# Designing a minibinder against a Corynebacterium DUF306 protein

The target was a DUF306 domain-containing protein from Corynebacterium.

Target sequence: MKRALLLAPVMLLAACSSPQQWHVVGVYTDPEAPVARNTGGASVTFSGSSFSGTTGCAEVSGEFEGDDTVRLHDVTVGDPGDCAGWGRHIHDQLVPLLHDDTEFTVTRPTDTDLVLTLLSDAVDAPAVKLRTW

Starting minibinder sequence: GKIGDYDFTKKEKDFYTLYRADFDTYKEAEKAYEEILKYVKKQNFKYEDAGLPGSEFFSVDEDIFIEVRISKLKDENGKEYYRLVIFLIDFKNQ

Computed backbone of the complex, before any changes:
Amino acid sequence: MKRALLLAPVMLLAACSSPQQWHVVGVYTDPEAPVARNTGGASVTFSGSSFSGTTGCAEVSGEFEGDDTVRLHDVTVGDPGDCAGWGRHIHDQLVPLLHDDTEFTVTRPTDTDLVLTLLSDAVDAPAVKLRTW
Amino acid sequence: GKIGDYDFTKKEKDFYTLYRADFDTYKEAEKAYEEILKYVKKQNFKYEDAGLPGSEFFSVDEDIFIEVRISKLKDENGKEYYRLVIFLIDFKNQ
């Protein structure tokens, strides 16, 4: 058996071993609040139908169902403590969206971008933009 | 109050002040938006990508920021209108 064949299985295992982390790069939930921007604070990882991550201030986890429209359930948001600044702002913008039965329309502008838009009849519905790298 | 030729409503919040003006059309909102951005860009603040369409974001320093945004909204009768908002963001007292 050639050495090249043995290396291929190792490369495949390494590629499958790390869930992809999605970083929150923008949150828009209120037309009278500034956009909550985040450079490296808030993020989420998906595993099967589960998600876990951070708001920048608090741990968050839960379950979801669906694909082009997703509904959340079993959502838990931890205590943000004394978090302040941009981290507190993005946390405060995310919390109203992080509860059971929240529904999002999912769009994928690119392979590395996700936009979760709150399912509503509002013209300017709340949205969370995620990016992976 | 007035900013340039436009009447803005001022609201103060815990870490930011917003100034807003509403317009019947996108073209009028965009005109005001471009005029305000011209003044902001003359201050040589650091531009940062806000990640949302219609939002321009600037860092004055590590704790002070400016956002200028056009939003499309609906009134109580379902008629669409356009809102220009200027956010002056100050985290120094958080």
């Amino acid at each position: 058996m050639k050495r090249a064949l043995l290396l291929a299985p190792v490369m495949l295992l390494a590629a499958c071993s790390s869930p992809q982390q999605w970083h929150v790069v923008g949150v828009y939930t209120d037309p009278e609040a500034p956009v909550a921007r985040n450079t490296g604070g808030a993020s989420v990882t998906f595993s099967g139908s589960s998600f876990s991550g951070t708001t920048g201030c608090a741990e968050v986890s839960g379950e979801f169902e669906g694909d082009d429209t997703v509904r959340l359930h079993d959502v838990t948001v931890g205590d943000p403590g004394d978090c302040a600044g941009w981290g507190r702002h993005i946390h405060d913008q995310l919390v109203p969206l992080l509860h059971d039965d929240t529904e999002f329309t999912v769009t994928r502008p690119t392979d590395t971008d996700l936009v979760l838009t709150l399912l509503s009849d509002a013209v300017d519905a709340p949205a969370v933009k995620l990016r992976t790298w | 109050g007035k900013i340039g030729d436009y009447d803005f409503t001022k609201k103060e919040k815990d870490f930011y002040t917003l100034y807003r003006a509403d317009f019947d059309t996108y073209k009028e909102a965009e005109k005001a938006y471009e005029e305000i951005l011209k003044y902001v860009k003359k201050q040589n603040f650091k531009y940062e990508d806000a990640g949302l369409p219609g939002s321009e974001f600037f860092s004055v320093d590590e704790d002070i920021f400016i956002e200028v945004r056009i939003s499309k909204l609906k009134d109580e009768n379902g008629k669409e209108y356009y809102r220009l908002v200027i956010f002056l963001i100050d985290f120094k007292n958080q």

All structures and binding outcomes described here were computed by a predictive model, and none was measured in the laboratory.

## Binder loops and outer edges

The first design combined three replacements in binder loops: Phe15→Asn, Leu52→Ser and Phe91→Ile. In the starting binder, which served as the baseline, Phe15 lay against the target's His89, Leu52 against its Tyr28 and Val35, and Phe91 against its Gly85 and Trp86. Relative to the baseline, the combination was predicted to disfavor complex formation. Asn15 met Gly85 instead of His89, Ser52 kept only Val35, and Ile91 kept only Trp86. The binder's Phe57 and Phe65 also left Trp86. Lost hydrophobic packing probably outweighed new polar contacts elsewhere, although no single replacement could be blamed.

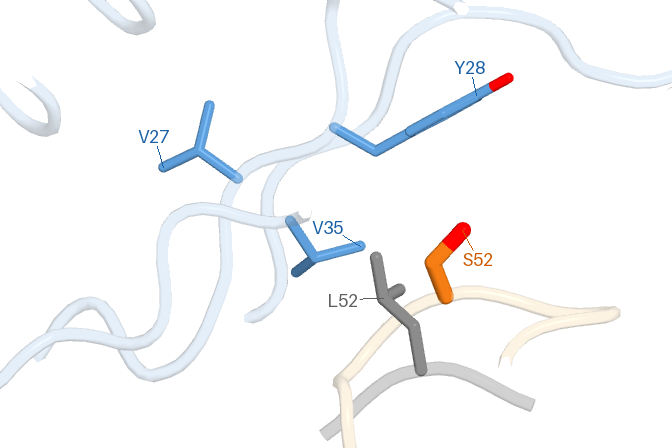
Leu52→Ser, with the old side chain in gray, the new one in orange, and the target's Val27, Tyr28 and Val35 in blue. In every panel, a dashed line is a polar contact in that particular model; a bond that most other predictions lack is treated as absent in the text.

Asp24→Lys reversed the charge of a binder loop residue that had no steady contact with the target. The design was expected to come out level with the baseline. Lysine made no lasting contact either, so the position was probably too remote for its charge to matter.

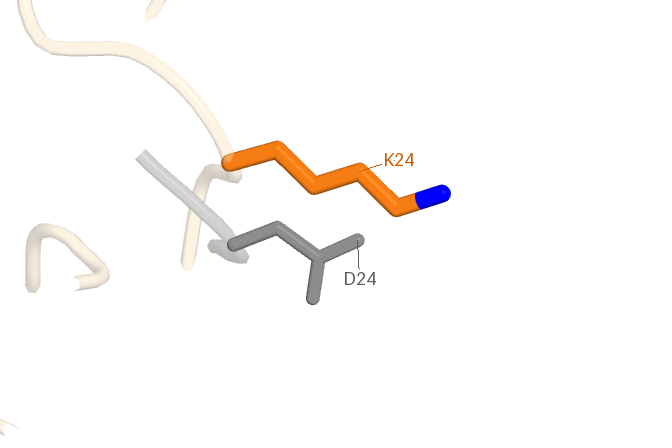
Asp24→Lys, with no target residue near enough to be drawn.

Lys74→Tyr altered a binder strand residue that rested against Val123 in a target loop. The variant was no different from the baseline in predicted binding. Tyrosine touched the same valine, suggesting that its ring and the hydrocarbon portion of lysine served about equally well.

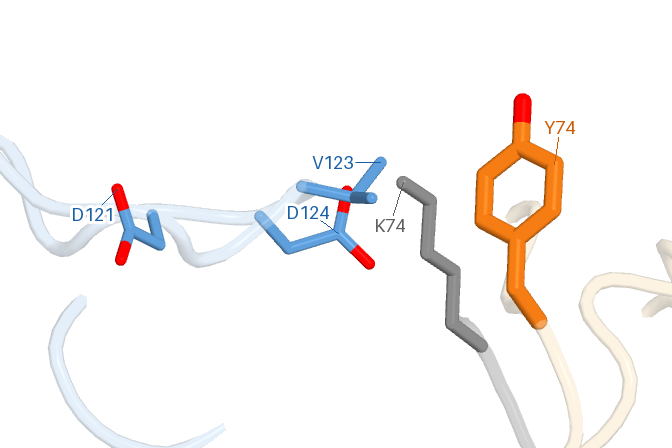
Lys74→Tyr beside the target's Asp121, Val123 and Asp124.

## The target loop from Pro31 to Arg37

Phe87→Leu changed a binder strand residue that covered the target's Glu32, Ala33 and Pro34. In the model, it appeared to leave complex formation unaffected. Leucine gave up Glu32 but held Ala33 and Pro34. A sizable aliphatic side chain could apparently stand in for the ring on this nonpolar stretch.

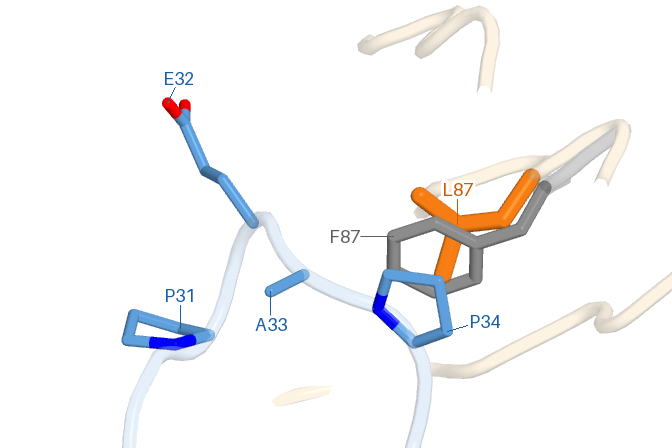
Phe87→Leu beside target residues Pro31 to Pro34.

Ser55→Glu lengthened a binder loop residue that had only grazed the target's Val35. The prediction placed this design even with the baseline. Glu55 packed against Val35 and formed a salt bridge with the target's Arg37. Exposed ion pairs often gain little over the same charges surrounded by water, which may explain why the new contacts brought no benefit.

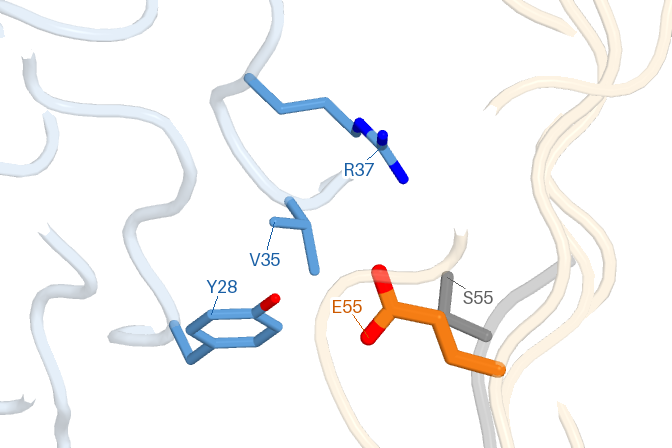
Ser55→Glu near the target's Tyr28, Val35 and Arg37.

Phe57→Ser removed a ring on a binder strand that had leaned on the target's Arg37 and Trp86. This variant was computed to bind about as well as the baseline. Serine scarcely reached Arg37 and missed Trp86, while the binder's Glu67 and Gln94 picked up the target's Pro34 and Ala84, respectively. Either these contacts compensated or the ring had contributed little.

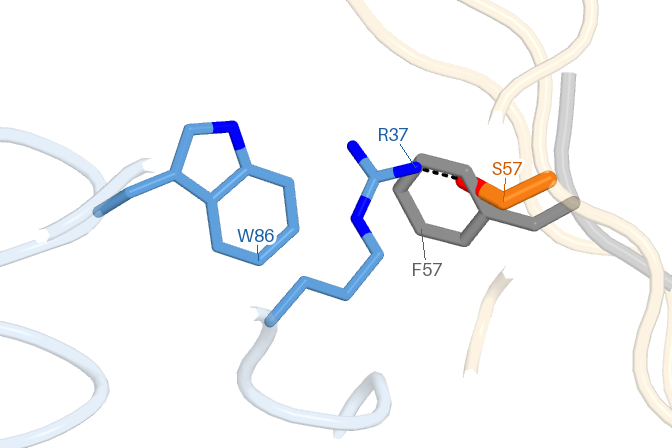
Phe57→Ser with the target's Arg37 and Trp86.

## Around the target's Trp86 and Glu32

Phe91→Asn replaced the binder ring that lay on the target's Gly85 and Trp86, where a loop entered a helix. Compared with the baseline, it seemed to work against the modelled complex. Asparagine retained Trp86 but lost Gly85, and the binder's Phe65 slipped off Trp86. The binder's Phe15 gained contact with both target residues, yet this did not make up the difference. Phe91 probably both covered this patch and helped organize the rings around it.

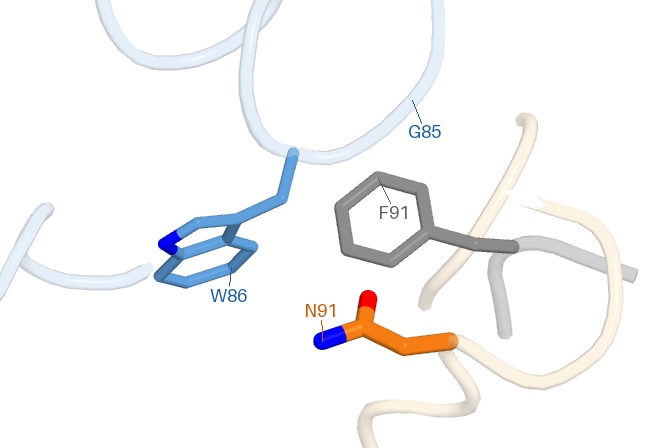
Phe91→Asn at the target's Gly85 and Trp86.

Lys11→Met removed a positive charge from a binder strand, where lysine had packed against the target's Glu32 and formed a salt bridge with it. The design was predicted to match the baseline. Methionine only brushed Glu32. The binder's Arg20 and Arg83 still paired with that carboxylate, which probably made the lysine redundant.

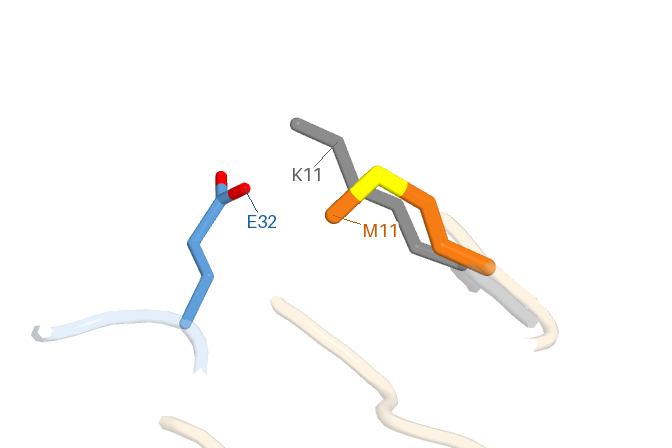
Lys11→Met next to the target's Glu32.

Lys11→Leu put a branched hydrocarbon in place of the same partner of the target's Glu32. The variant was neither stronger nor weaker than the baseline in predicted binding. Leucine, like methionine, hardly met Glu32, supporting the inference that this salt bridge was dispensable.

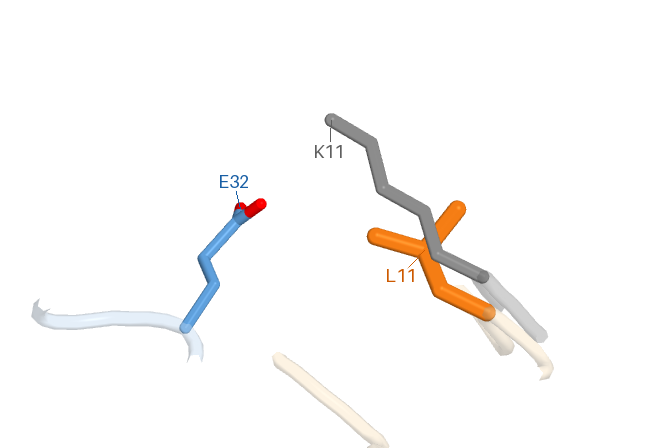
Lys11→Leu next to the target's Glu32.

Phe87→Thr returned to the binder ring over the target's Glu32, Ala33 and Pro34. This replacement was predicted to disfavor complex formation strongly. Threonine reached only Pro34, whereas leucine had also covered Ala33. The position therefore seemed to need hydrophobic bulk and reach, which a short, partly polar side chain could not supply.

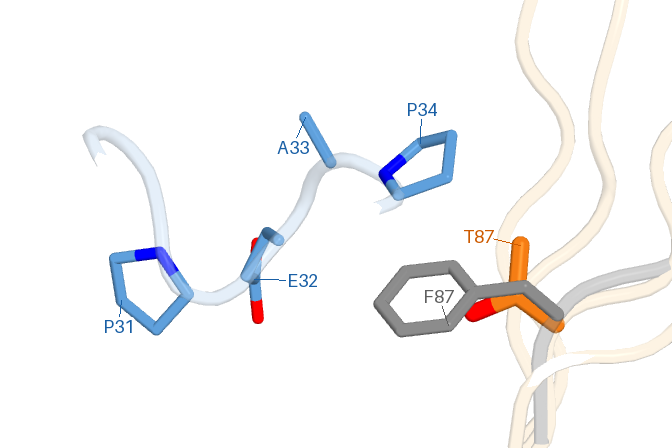
Phe87→Thr beside target residues Pro31 to Pro34.

Phe15→Ser changed the binder loop residue that rested on His89 in the target helix. The design was expected to fall behind the baseline. Serine made no steady contact with the target. Asparagine had likewise lost His89 in the first design, and this single replacement suggested that packing a ring against the histidine was useful in itself.

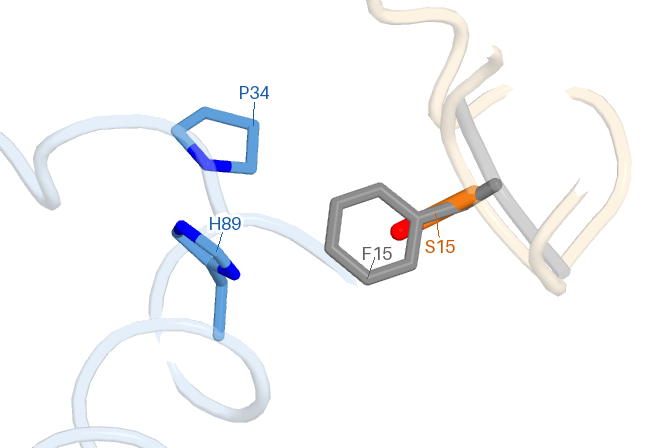
Phe15→Ser with the target's Pro34 and His89.

Tyr16→Met altered a binder strand residue that hydrogen-bonded to the backbone of the target's Glu32 and packed against Ala33 and Pro34. The variant was a much weaker predicted binder than the baseline. Methionine kept only Pro34, and the binder's Arg69 shifted a backbone hydrogen bond from the target's Pro31 to Asp30. Tyrosine probably suited this loop because it combined a flat packing surface with a hydroxyl group able to bond to the main chain, and methionine had neither.

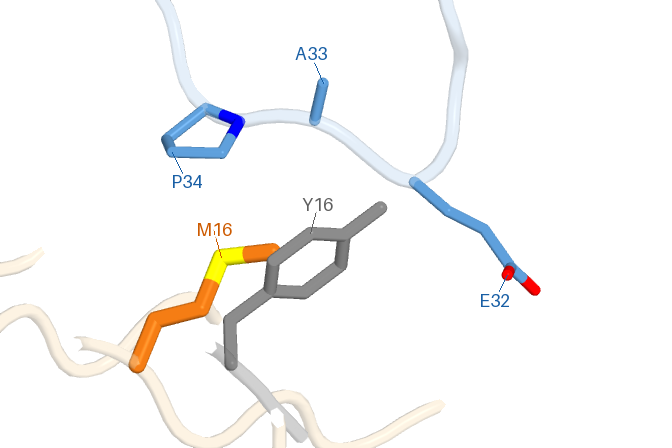
Tyr16→Met against the target's Glu32, Ala33 and Pro34.

## The target's Arg37 and the strand bearing Tyr28

Glu48→Lys reversed the charge of a binder strand residue that packed against the target's Arg37 and formed a salt bridge with it. The computation indicated no real effect on complex formation. Lysine made only glancing contact with Arg37, and its flexibility may have let it avoid repulsion. As with Ser55→Glu, pairing with this arginine seemed to count for little.

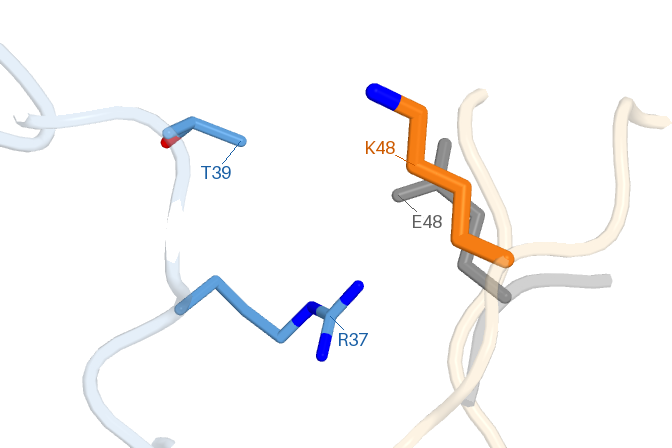
Glu48→Lys near the target's Arg37 and Thr39.

Gly51→Pro changed a binder loop residue that had only faint contact with the target's Lys129. The design was predicted to come out ahead of the baseline. Proline packed against the target's Val35, while the binder's Arg69 added contact with that valine and a hydrogen bond to the backbone of the target's Asp30. Proline restricts a backbone that glycine leaves flexible, so it may have steadied the loop as well as adding nonpolar surface. This design became the baseline.

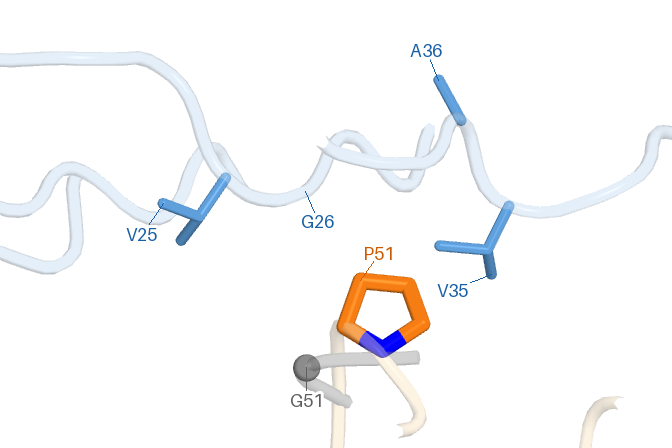
Gly51→Pro with the target's Val25, Gly26, Val35 and Ala36.

Pro53→Met altered a residue in the same binder loop that had no consistent contact with the target. The variant was a stronger predicted binder than the Pro51 baseline. Methionine reached Tyr28 on a target strand, and the binder's Leu52 gained the target's Ala127, although Pro51 drew away from Val35. The long, sulfur-containing side chain probably suited the aromatic ring, and removing proline may also have let the loop settle differently. Met53 was carried forward with Pro51 as the new baseline.

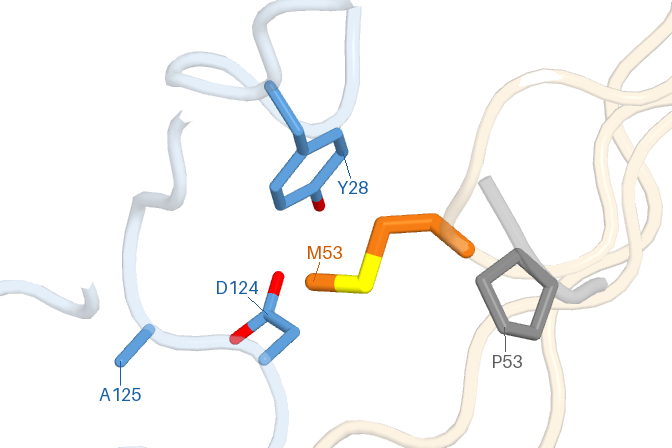
Pro53→Met near the target's Tyr28, Asp124 and Ala125.

## The Trp86 patch and the rim around Glu32

Phe91→Tyr added a hydroxyl group to the binder ring that covered the target's Gly85 and Trp86. Relative to the baseline, it was predicted to disfavor the complex. Tyrosine kept Trp86 but lost Gly85. The binder's Phe57 and Phe65 both left Trp86, while Phe15 gained it. Isoleucine and asparagine at position 91 had also been accompanied by loss of the Gly85 and Phe65 contacts. The site thus appeared to depend on the particular shape of phenylalanine, with aromatic character alone being insufficient.

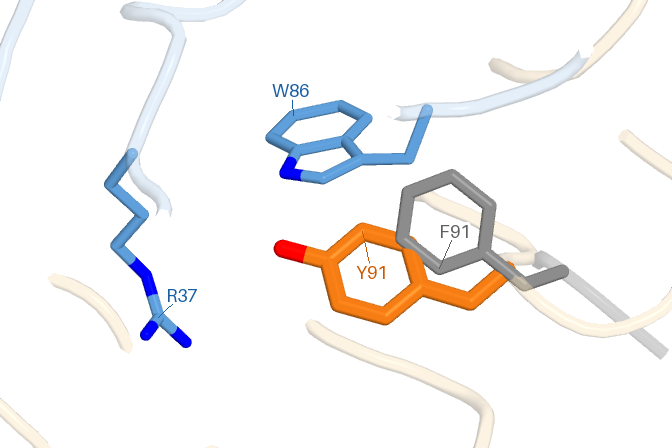
Phe91→Tyr with the target's Arg37 and Trp86, the old binder superimposed on the new pose.

Lys13→Tyr, Ala50→Gly and Val85→Ala were introduced together. The binder's Lys13 and Ala50, both in loops, had no steady target contact, and its Val85, on a strand, just grazed the target's Pro31. The design was expected to surpass the baseline. Tyr13 hydrogen-bonded to the target's Glu32, whereas Gly50 and Ala85 made no lasting contact. The binder's Tyr16 now packed against Glu32, and its Pro51 against the target's Gly26 and Val35. The new hydrogen bond, extra loop freedom from glycine or room freed by alanine could each have contributed, but none was tried alone. All three replacements were kept.

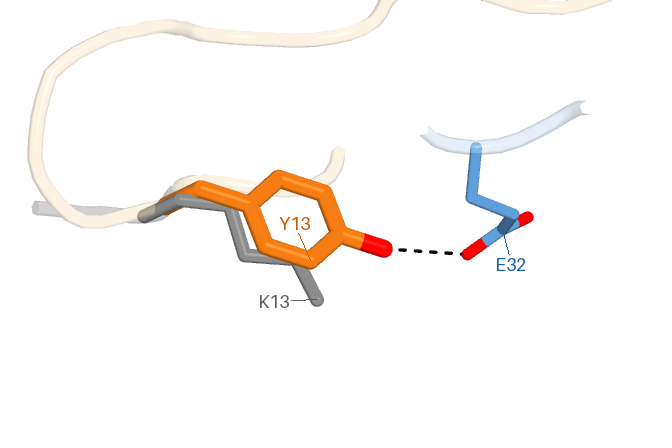
Lys13→Tyr beside the target's Glu32.

## The resulting complex

The best design carried Lys13→Tyr, Ala50→Gly, Gly51→Pro, Pro53→Met and Val85→Ala. It was predicted to bind far better than the starting minibinder, and its interface was modelled with confidence.

Final sequence: GKIGDYDFTKKEYDFYTLYRADFDTYKEAEKAYEEILKYVKKQNFKYEDGPLMGSEFFSVDEDIFIEVRISKLKDENGKEYYRLAIFLIDFKNQ

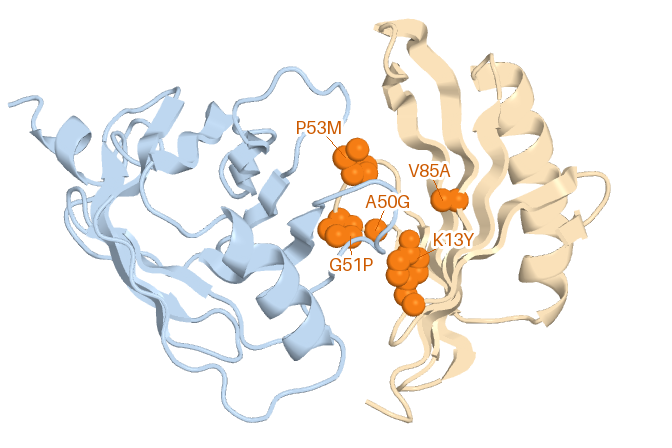
The whole final complex, with the target in pale blue, the binder in pale orange, and side chains that differ from the start as orange spheres.

## What the target favored

The predictions favored close coverage of the target loop at Glu32, Ala33 and Pro34. Binder position 16 did best with tyrosine, which offered both packing and a backbone hydrogen bond, and position 87 needed a large hydrophobic residue such as phenylalanine or leucine. The binder's Glu67 and Arg69 also bonded to this loop's backbone, and its Arg20 and Arg83 paired with Glu32, but their importance was not tested.

At the target's Gly85, Trp86 and His89, the predictions favored phenylalanine at binder positions 91 and 15. Along the target surface formed by Val25 to Tyr28, Val35 and Ala127, they favored a nonpolar binder loop with Pro51 and Met53 flanking Leu52. Tyr13, Gly50 and Ala85 were supported only as a set.

Charge changes at binder positions 11, 24, 48, 55 and 74 made little predicted difference, as did removing the ring at 57. The choices to avoid were methionine at 16, a small polar residue at 15 or 87, and departures from phenylalanine at 91, even one as modest as tyrosine.